User: Which surface of this RpiB/LacA/LacB family sugar-phosphate isomerase does the nanobody cover?

Target: MATVSLGADERTALTDALLAELGQRGHELTLHGALAGSGEEWARVGELVARDVVSGRTATGIACCHTGTGVCIAANKVTGARAALCADAGIALGARRWNDANVLCLSLARTRPGDLPAILDAWFDGGPVDEAERANLAHVGLLERLR

Starting nanobody: DVQLVESGGGLVQAGGSLRVSCAASGRTFSIAAYGWFRQAPGKEREFVAAIRPRDDRTYYADSVKGRFTISRDSAKNTVYLQMNSLKPEDTAVYYCAAQTYNIRNVIESPEVYRYWGQGTQVTVSS

Predicted structure:
């Protein structure tokens, strides 16, 4: 069980499957955008999910929009967020293990509901972060401070 | 899926009390969040009360706080709304709603509930 910030700018079959998977896994959800009944679009959704994560209000975050790229861009503008657009479980695992990603971004258009169990397994069970990546992660942190 | 059937509505004098019930069937009673909403003629459906799974934390609209109590009985798979000190403005169709995941925010939004009952009429006369 984890606390998860979850947002999307549209409710689709994918978001319905995502809610069901997270609920079945016993996660406690903070909802944003269309899933919360609000009119917030992808930029605000990405920001809100990222802020929940970096503030520690939730352990991780999941943000969705049509391509997933918009929420990922917006989330990455929040200091401390490391959002990763993941097309499959292999990418989700790498995002966790090598990039220490803390916000999972998904494309509403391209992610199949049937792939969600594997993607979520990789995301939640991924880790620990590979120590060989420490210098790269430190460099990402430096870039944030120089903005 | 979850099926919800409300009962216990009726006519009551202002200042009186009434308890409405929501019988839940399906495989997820213990992990579901439940809410009560109401709709008066010509008005939008509004939040009344909700109860979270696990810790049974409760939430109330300001207009009913202190007068209404939501509760549940896992042995009977039933959610209750005890309505005290009723006012004519409480007159509405009362709807039970459910969702099978635990929500930390926006529990008062009808958009987060997937399952709805048919409603039961509560009429408060002056």
């Amino acid at each position: 069980m984890a606390t998860v910030s979850l947002g999307a700018d549209e409710r689709t079959a994918l978001t319905d499957a995502l809610l069901a998977e997270l609920g079945q896994r016993g996660h406690e959800l903070t909802l944003h955008g269309a899933l919360a009944g609000s009119g917030e679009e992808w930029a605000r959704v990405g920001e809100l999910v990222a802020r929940d994560v970096v503030s520690g209000r939730t352990a991780t975050g999941i943000a969705c929009c049509h391509t997933g790229t918009g929420v990922c861009i917006a989330a990455n503008k929040v200091t401390g967020a490391r959002a990763a657009l993941c097309a499959d479980a292999g990418i989700a695992l790498g995002a966790r293990r090598w990039n220490d990603a803390n916000v999972l971004c998904l494309s509403l258009a391209r992610t199949r509901p049937g792939d969600l169990p594997a993607i979520l397994d990789a995301w939640f069970d991924g880790g620990p972060v590979d120590e060989a990546e420490r210098a790269n992660l430190a460099h990402v942190g430096l870039l944030e401070r120089l903005r | 899926d979850v099926q919800l059937v409300e009962s216990g509505g009726g006519l009551v004098q202002a200042g009186g009390s009434l308890r409405v019930s929501c019988a839940a069937s399906g495989r997820t009673f213990s992990i579901a969040a439940y809410g009560w909403f109401r709709q008066a003629p010509g008005k939008e459906r509004e939040f009344v009360a909700a109860i979270r799974p696990r810790d049974d934390r409760t939430y109330y609209a300001d207009s009913v706080k202190g007068r209404f109590t939501i509760s549940r009985d896992s042995a009977k798979n039933t959610v209750y709304l005890q309505m005290n000190s009723l006012k004519p403005e409480d007159t509405a169709v009362y709807y039970c709603a459910a969702q099978t995941y635990n929500i930390r925010n926006v529990i008062e939004s009808p958009e987060v509930y997937r399952y709805w009952g048919q409603g039961t009429q509560v009429t408060v006369s002056s």

Advisor: It covers the target's strand from E28 to L31, the nearby A36 and G37, and a helix bearing D16 and L19. The binder's CDR3 makes most of the contacts, pairing backbone to backbone with the target's L29. Numbering is sequential along each chain, not an antibody scheme. All structures and effects here are computed, with none measured by experiment.

User: In CDR3, N105 rests against the target's T30 and L31 and hydrogen-bonds to the L31 backbone. Does N105S do anything to predicted binding?

Advisor: Yes, it weakens it greatly, and the mutant has no reliable pose. Serine is probably too short to stand in for the asparagine amide.

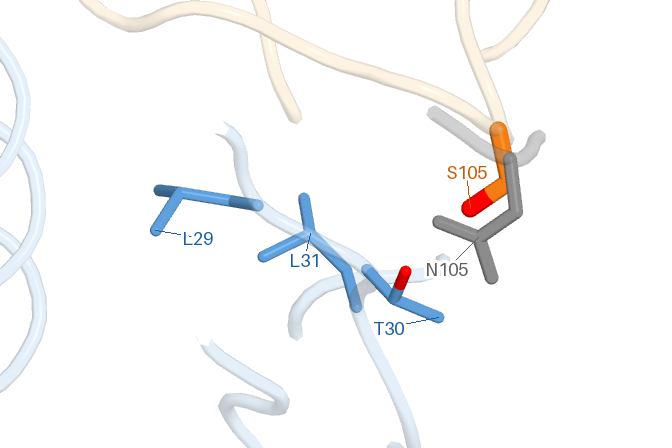
N105S beside the target's L29, T30 and L31, with the old side chain gray, the new one orange and target residues blue. In every panel, a dashed line is a polar contact in that particular model; the text follows the consensus of the predictions, so the two can differ.

User: R52 in CDR2 forms a salt bridge with the target's E28, while I103 in CDR3 grazes its L29 and L31. Categorise R52F with I103L: affinity-enhancing, reducing or neutral.

Advisor: Strongly affinity-reducing, by prediction, with no dependable placement. Phenylalanine cannot form the salt bridge, but either change could be responsible.

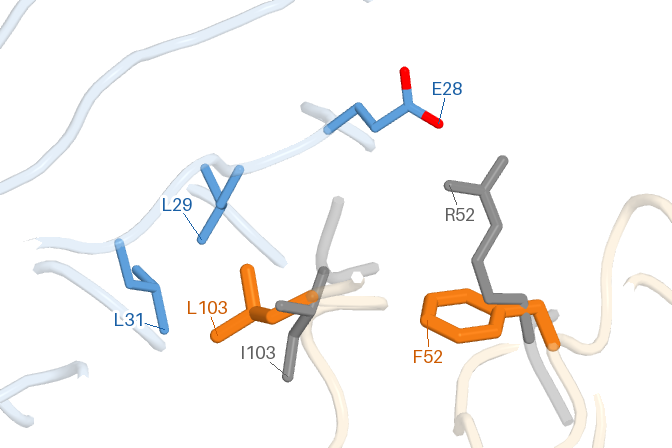
R52F and I103L laid onto the earlier pose, near the target's E28, L29 and L31.

User: The binder's N102 lies against the target's E28 and shares a backbone hydrogen bond with L29. Comment on whether N102Y favours or disfavours binding.

Advisor: It favours binding in the model and becomes the incumbent, the best design so far. Tyrosine keeps both contacts and reaches the target's G26, whose backbone also gains a hydrogen bond from the binder's R54. Broader coverage of the strand may explain the gain.

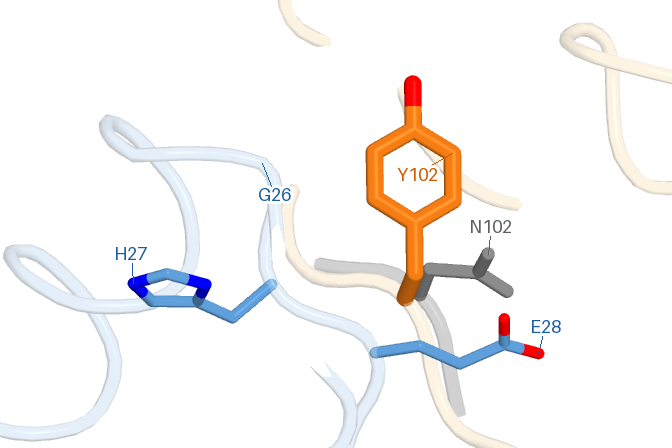
N102Y beside the target's G26, H27 and E28.

User: Besides that Y102, the binder has R104, which touches the target's T3, E28 and L29 and hydrogen-bonds to the backbones of L29 and R57. Is the Y102F and R104F mutant going to bind worse?

Advisor: Yes, it is predicted to be far worse, and its position is uncertain. Losing arginine's charge and side-chain hydrogen bond is a plausible cause, though the tyrosine hydroxyl goes too.

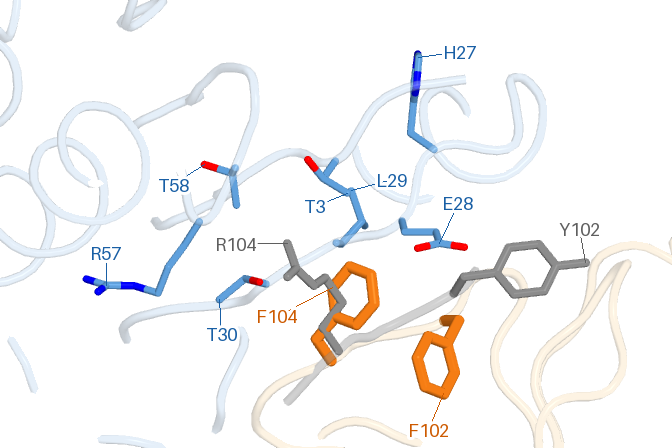
Y102F and R104F with the target's T3, E28, L29 and R57.

User: The incumbent's N105 touches the target's T30 and bonds to the L31 backbone. Does N105G affect binding at all?

Advisor: Yes, predicted binding falls sharply, leaving no trustworthy pose. Glycine has no side chain for either contact and may also loosen the loop.

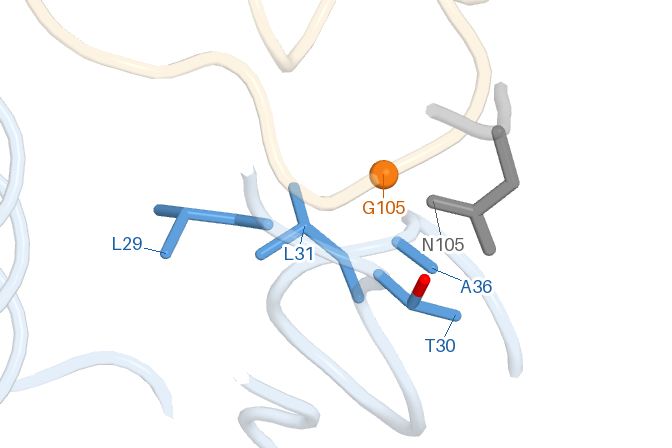
N105G laid onto the earlier pose, near the target's T30 and L31.

User: The binder's I103 brushes the target's L29 and L31, and its V106 sits against L31 and A36. How would you categorise I103L with V106N?

Advisor: Affinity-reducing, as computed. L103 settles against the target's L31, but N106 only skims L31 and A36. A longer, polar side chain may fit this nonpolar spot poorly, although the two changes aren't separated.

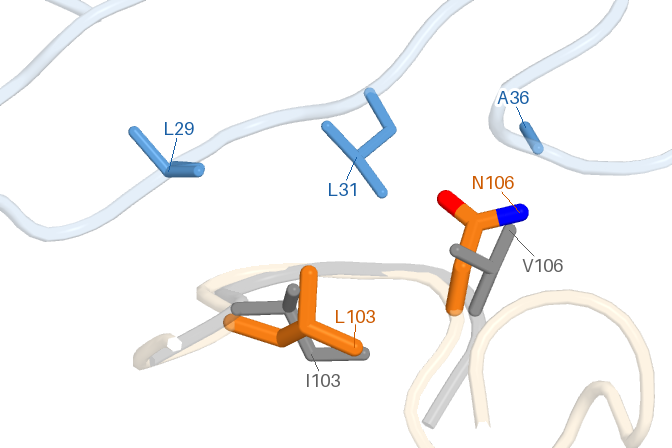
I103L and V106N near the target's L29, L31 and A36.

User: Starting from the same I103 and V106 contacts, comment on whether I103F with V106M favours binding.

Advisor: It heavily disfavours predicted binding, and no convincing arrangement emerges. Both replacements are hydrophobic but larger, so crowding around the target's L31 is a reasonable guess.

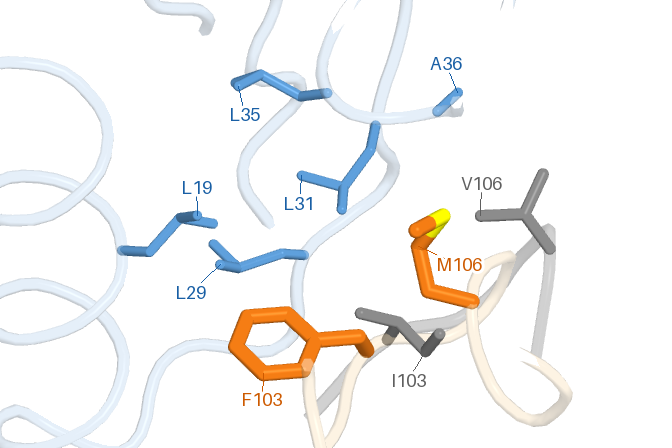
I103F and V106M with the target's L19, L29, L31 and A36.

User: E111 in CDR3 makes only glancing contact with the target's R11, A36 and G37. Is the E111V mutant going to bind worse?

Advisor: No, about equally in the prediction, so the incumbent stays. Valine lies against the target's G37, and its backbone hydrogen-bonds to R11. The glutamate's charge seems to contribute little.

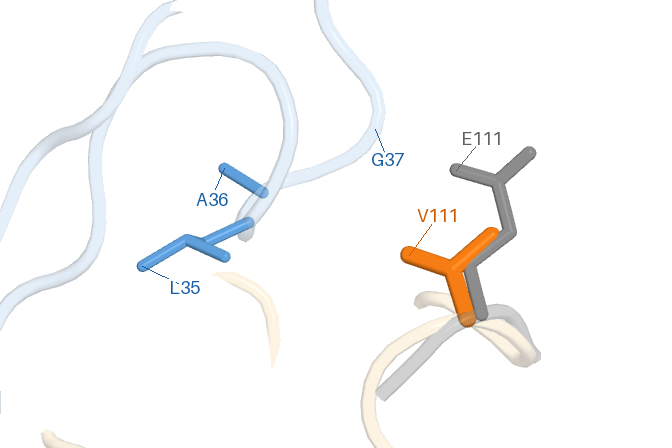
E111V beside the target's L35, A36 and G37.

User: R54 in CDR2 bonds to the target's G26 backbone and forms a salt bridge with E28. The binder's R104 still meets T3, E28, L29 and R57. Does R54L with R104S do anything to binding?

Advisor: Yes, it is expected to weaken it, and the pose is unresolved. Removing two positive charges near the target's acidic E28 probably hurts, but neither loss can be singled out.

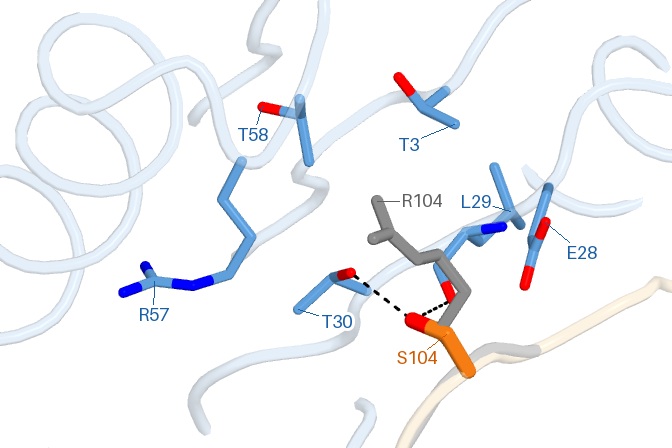
R104S with the target's T3, E28, L29 and R57.

User: In CDR3, Q99 has no lasting target contact, while Y102 covers the target's G26 and E28 and pairs with L29. Categorise Q99R with Y102L.

Advisor: Predicted to be affinity-enhancing, making this the incumbent. L102 keeps the contacts with the target's E28 and L29, but G26 loses both its contact with this position and its bond from the binder's R54. R99 has no consistent partner either. The contacts don't explain the gain, and neither change can take sole credit.

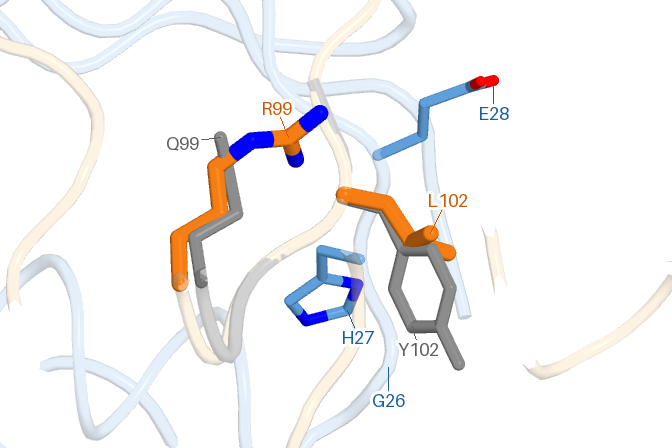
Q99R and Y102L, with the target's G26, H27 and E28.

User: The binder's N105 still meets the target's T30 and the L31 backbone. Comment on whether N105M favours or disfavours binding.

Advisor: It strongly disfavours modelled binding, with no credible pose. Methionine has length but no side-chain hydrogen-bond donor. Taken with serine and glycine, this suggests the position needs both asparagine's reach and its polarity.

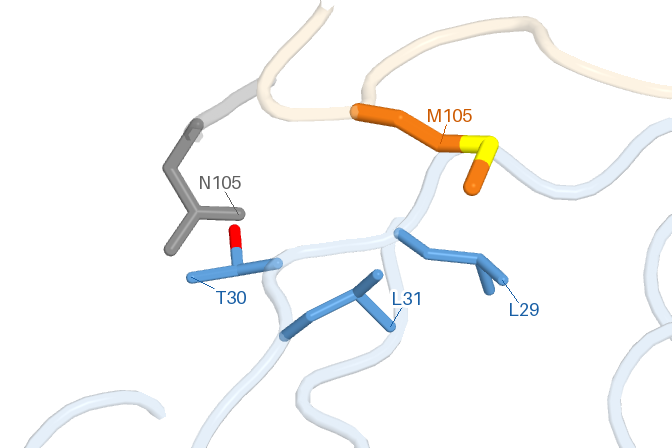
N105M laid onto the earlier pose, near the target's L29, T30 and L31.

User: The incumbent's I103 leans on the target's L31. Its R104 touches E28 and bonds to the L29 and R57 backbones. Will the I103V and R104F mutant bind worse?

Advisor: Yes, far worse by prediction. V103 still touches the target's L31, and F104 meets T3 and E28 and keeps the backbone pairing with L29. The bond to R57 is gone, however. That points toward the arginine, though the smaller valine may contribute.

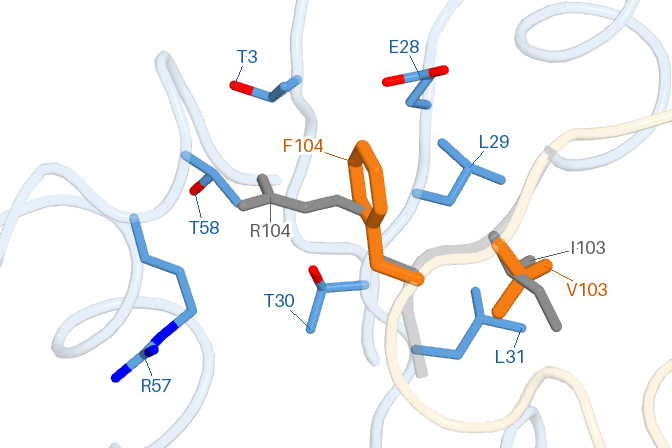
I103V and R104F with the target's T3, E28, L29, L31 and R57.

User: The binder's L102 rests on the target's E28 and pairs with L29. Does L102I do anything to binding?

Advisor: Not really, it is predicted to be neutral and isn't kept. Isoleucine preserves both contacts, so the exact branching seems unimportant.

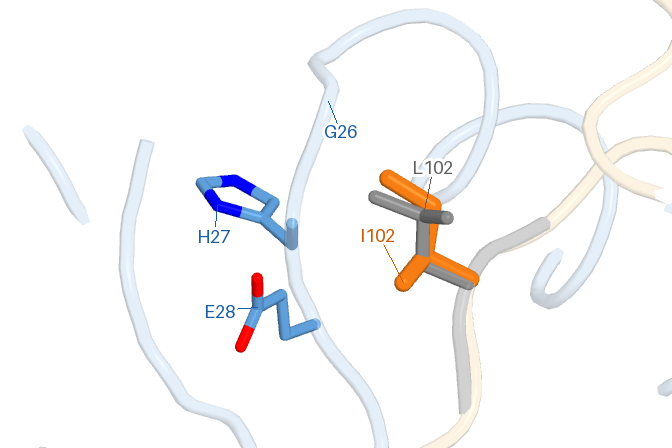
L102I beside the target's G26, H27 and E28.

User: In this incumbent, E111 touches the target's G37, and its backbone bonds to R11. Categorise E111V here.

Advisor: Affinity-enhancing in the model, and it becomes the incumbent. Valine keeps both contacts and adds the target's A36, where a small nonpolar group plausibly fits well. The same change was neutral before Q99R and Y102L, so its benefit appears to depend on the rest of the binder.

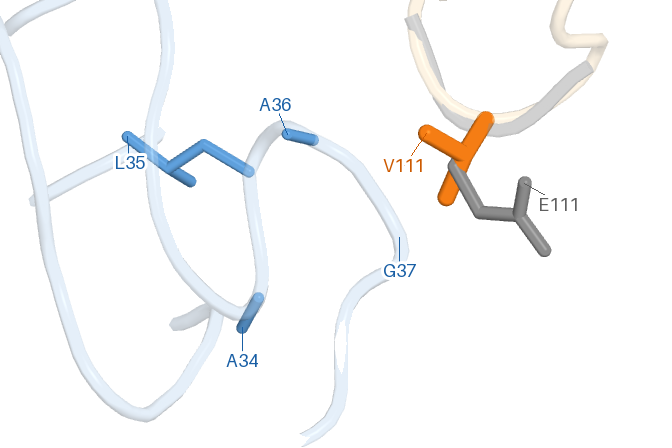
E111V with the target's A34, L35, A36 and G37.

User: P53 in CDR2 has no persistent contact with the target. Comment on whether P53V favours or disfavours binding.

Advisor: It does neither, as computed, and isn't carried forward. Valine also stays clear of the target, and the loop apparently tolerates losing proline.

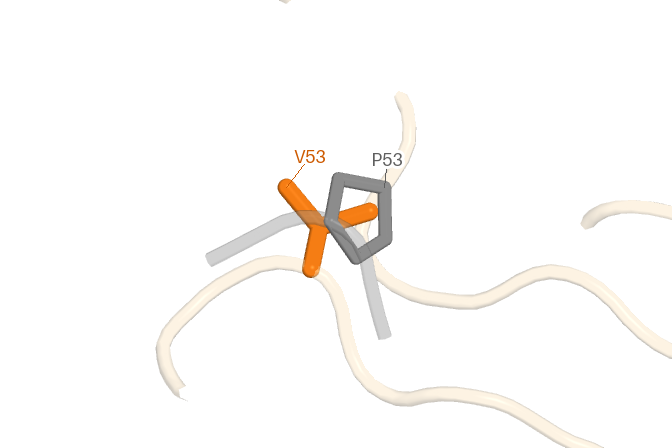
P53V, with no target residue close enough to be drawn.

User: The binder's V106 sits against the target's L31 and A36. Is the V106L mutant going to bind worse?

Advisor: Yes, predicted binding is worse. Leucine keeps the target's A36 but loses L31, and the binder's R104 no longer nestles against L29. The longer side chain may nudge the loop out of place.

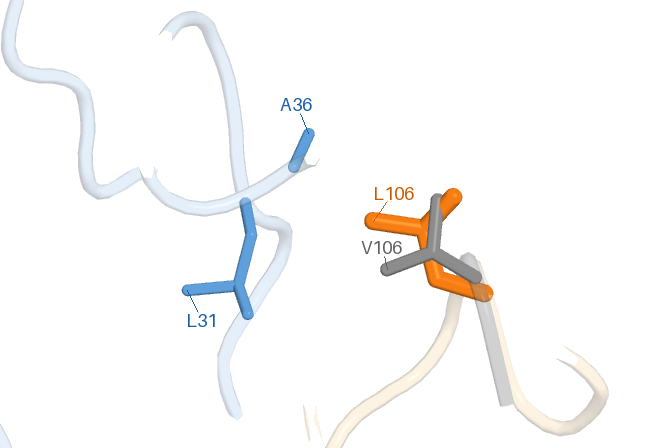
V106L beside the target's L31 and A36.

User: A33 in CDR1 makes no regular target contact, and V106 again touches the target's L31 and A36. Does A33G with V106G do anything to binding?

Advisor: Not really, the prediction is about level, so the incumbent stays. Neither glycine holds a contact with the target. Unless A33G compensates, valine's contacts look dispensable, and excess size may matter more here than an empty space.

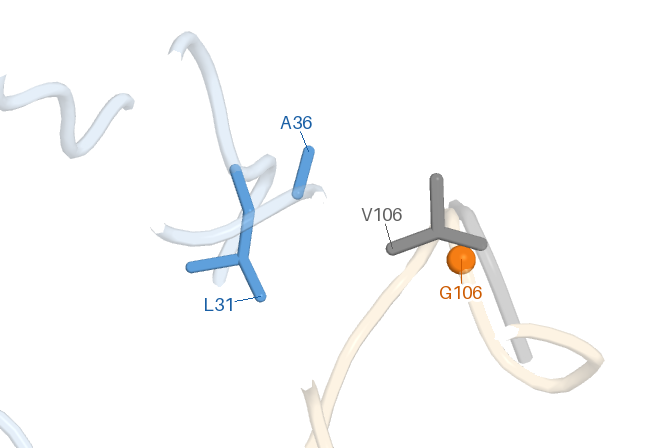
V106G beside the target's L31 and A36.

User: Which design comes out best, and what does this target want from a binder?

Advisor: The best carries Q99R, N102L and E111V. It is predicted to bind far better than the start, with moderate confidence in its interface.

Its sequence: DVQLVESGGGLVQAGGSLRVSCAASGRTFSIAAYGWFRQAPGKEREFVAAIRPRDDRTYYADSVKGRFTISRDSAKNTVYLQMNSLKPEDTAVYYCAARTYLIRNVIESPVVYRYWGQGTQVTVSS

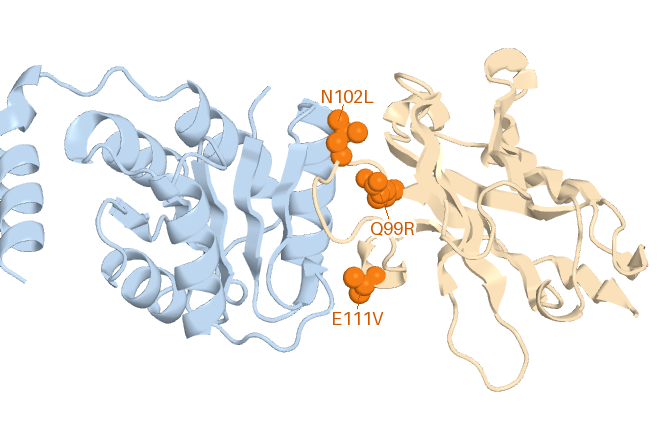
The whole final complex, with the target pale blue, the binder pale orange and side chains that differ from the start as orange spheres.

The predictions favour a CDR3 lying along the target's strand, with binder positions 102 and 104 pairing with the L29 backbone. They favour asparagine at 105 for the target's L31 backbone, and arginine at 104 for the R57 backbone, though R104 is only ever changed alongside another residue. Leucine or isoleucine suits 102, against the target's E28.

Around this core, the binder's Y101 covers the target's L19 and L29, and its R114 forms a salt bridge with D16, though neither is varied. Modest nonpolar side chains suit the rest: isoleucine at 103 against the target's L31, valine at 106 against L31 and A36, and, with R99 and L102 present, valine at 111 against A36 and G37.

The predictions argue against replacing N105, putting anything larger than valine at 106, or stripping arginines from around the target's E28.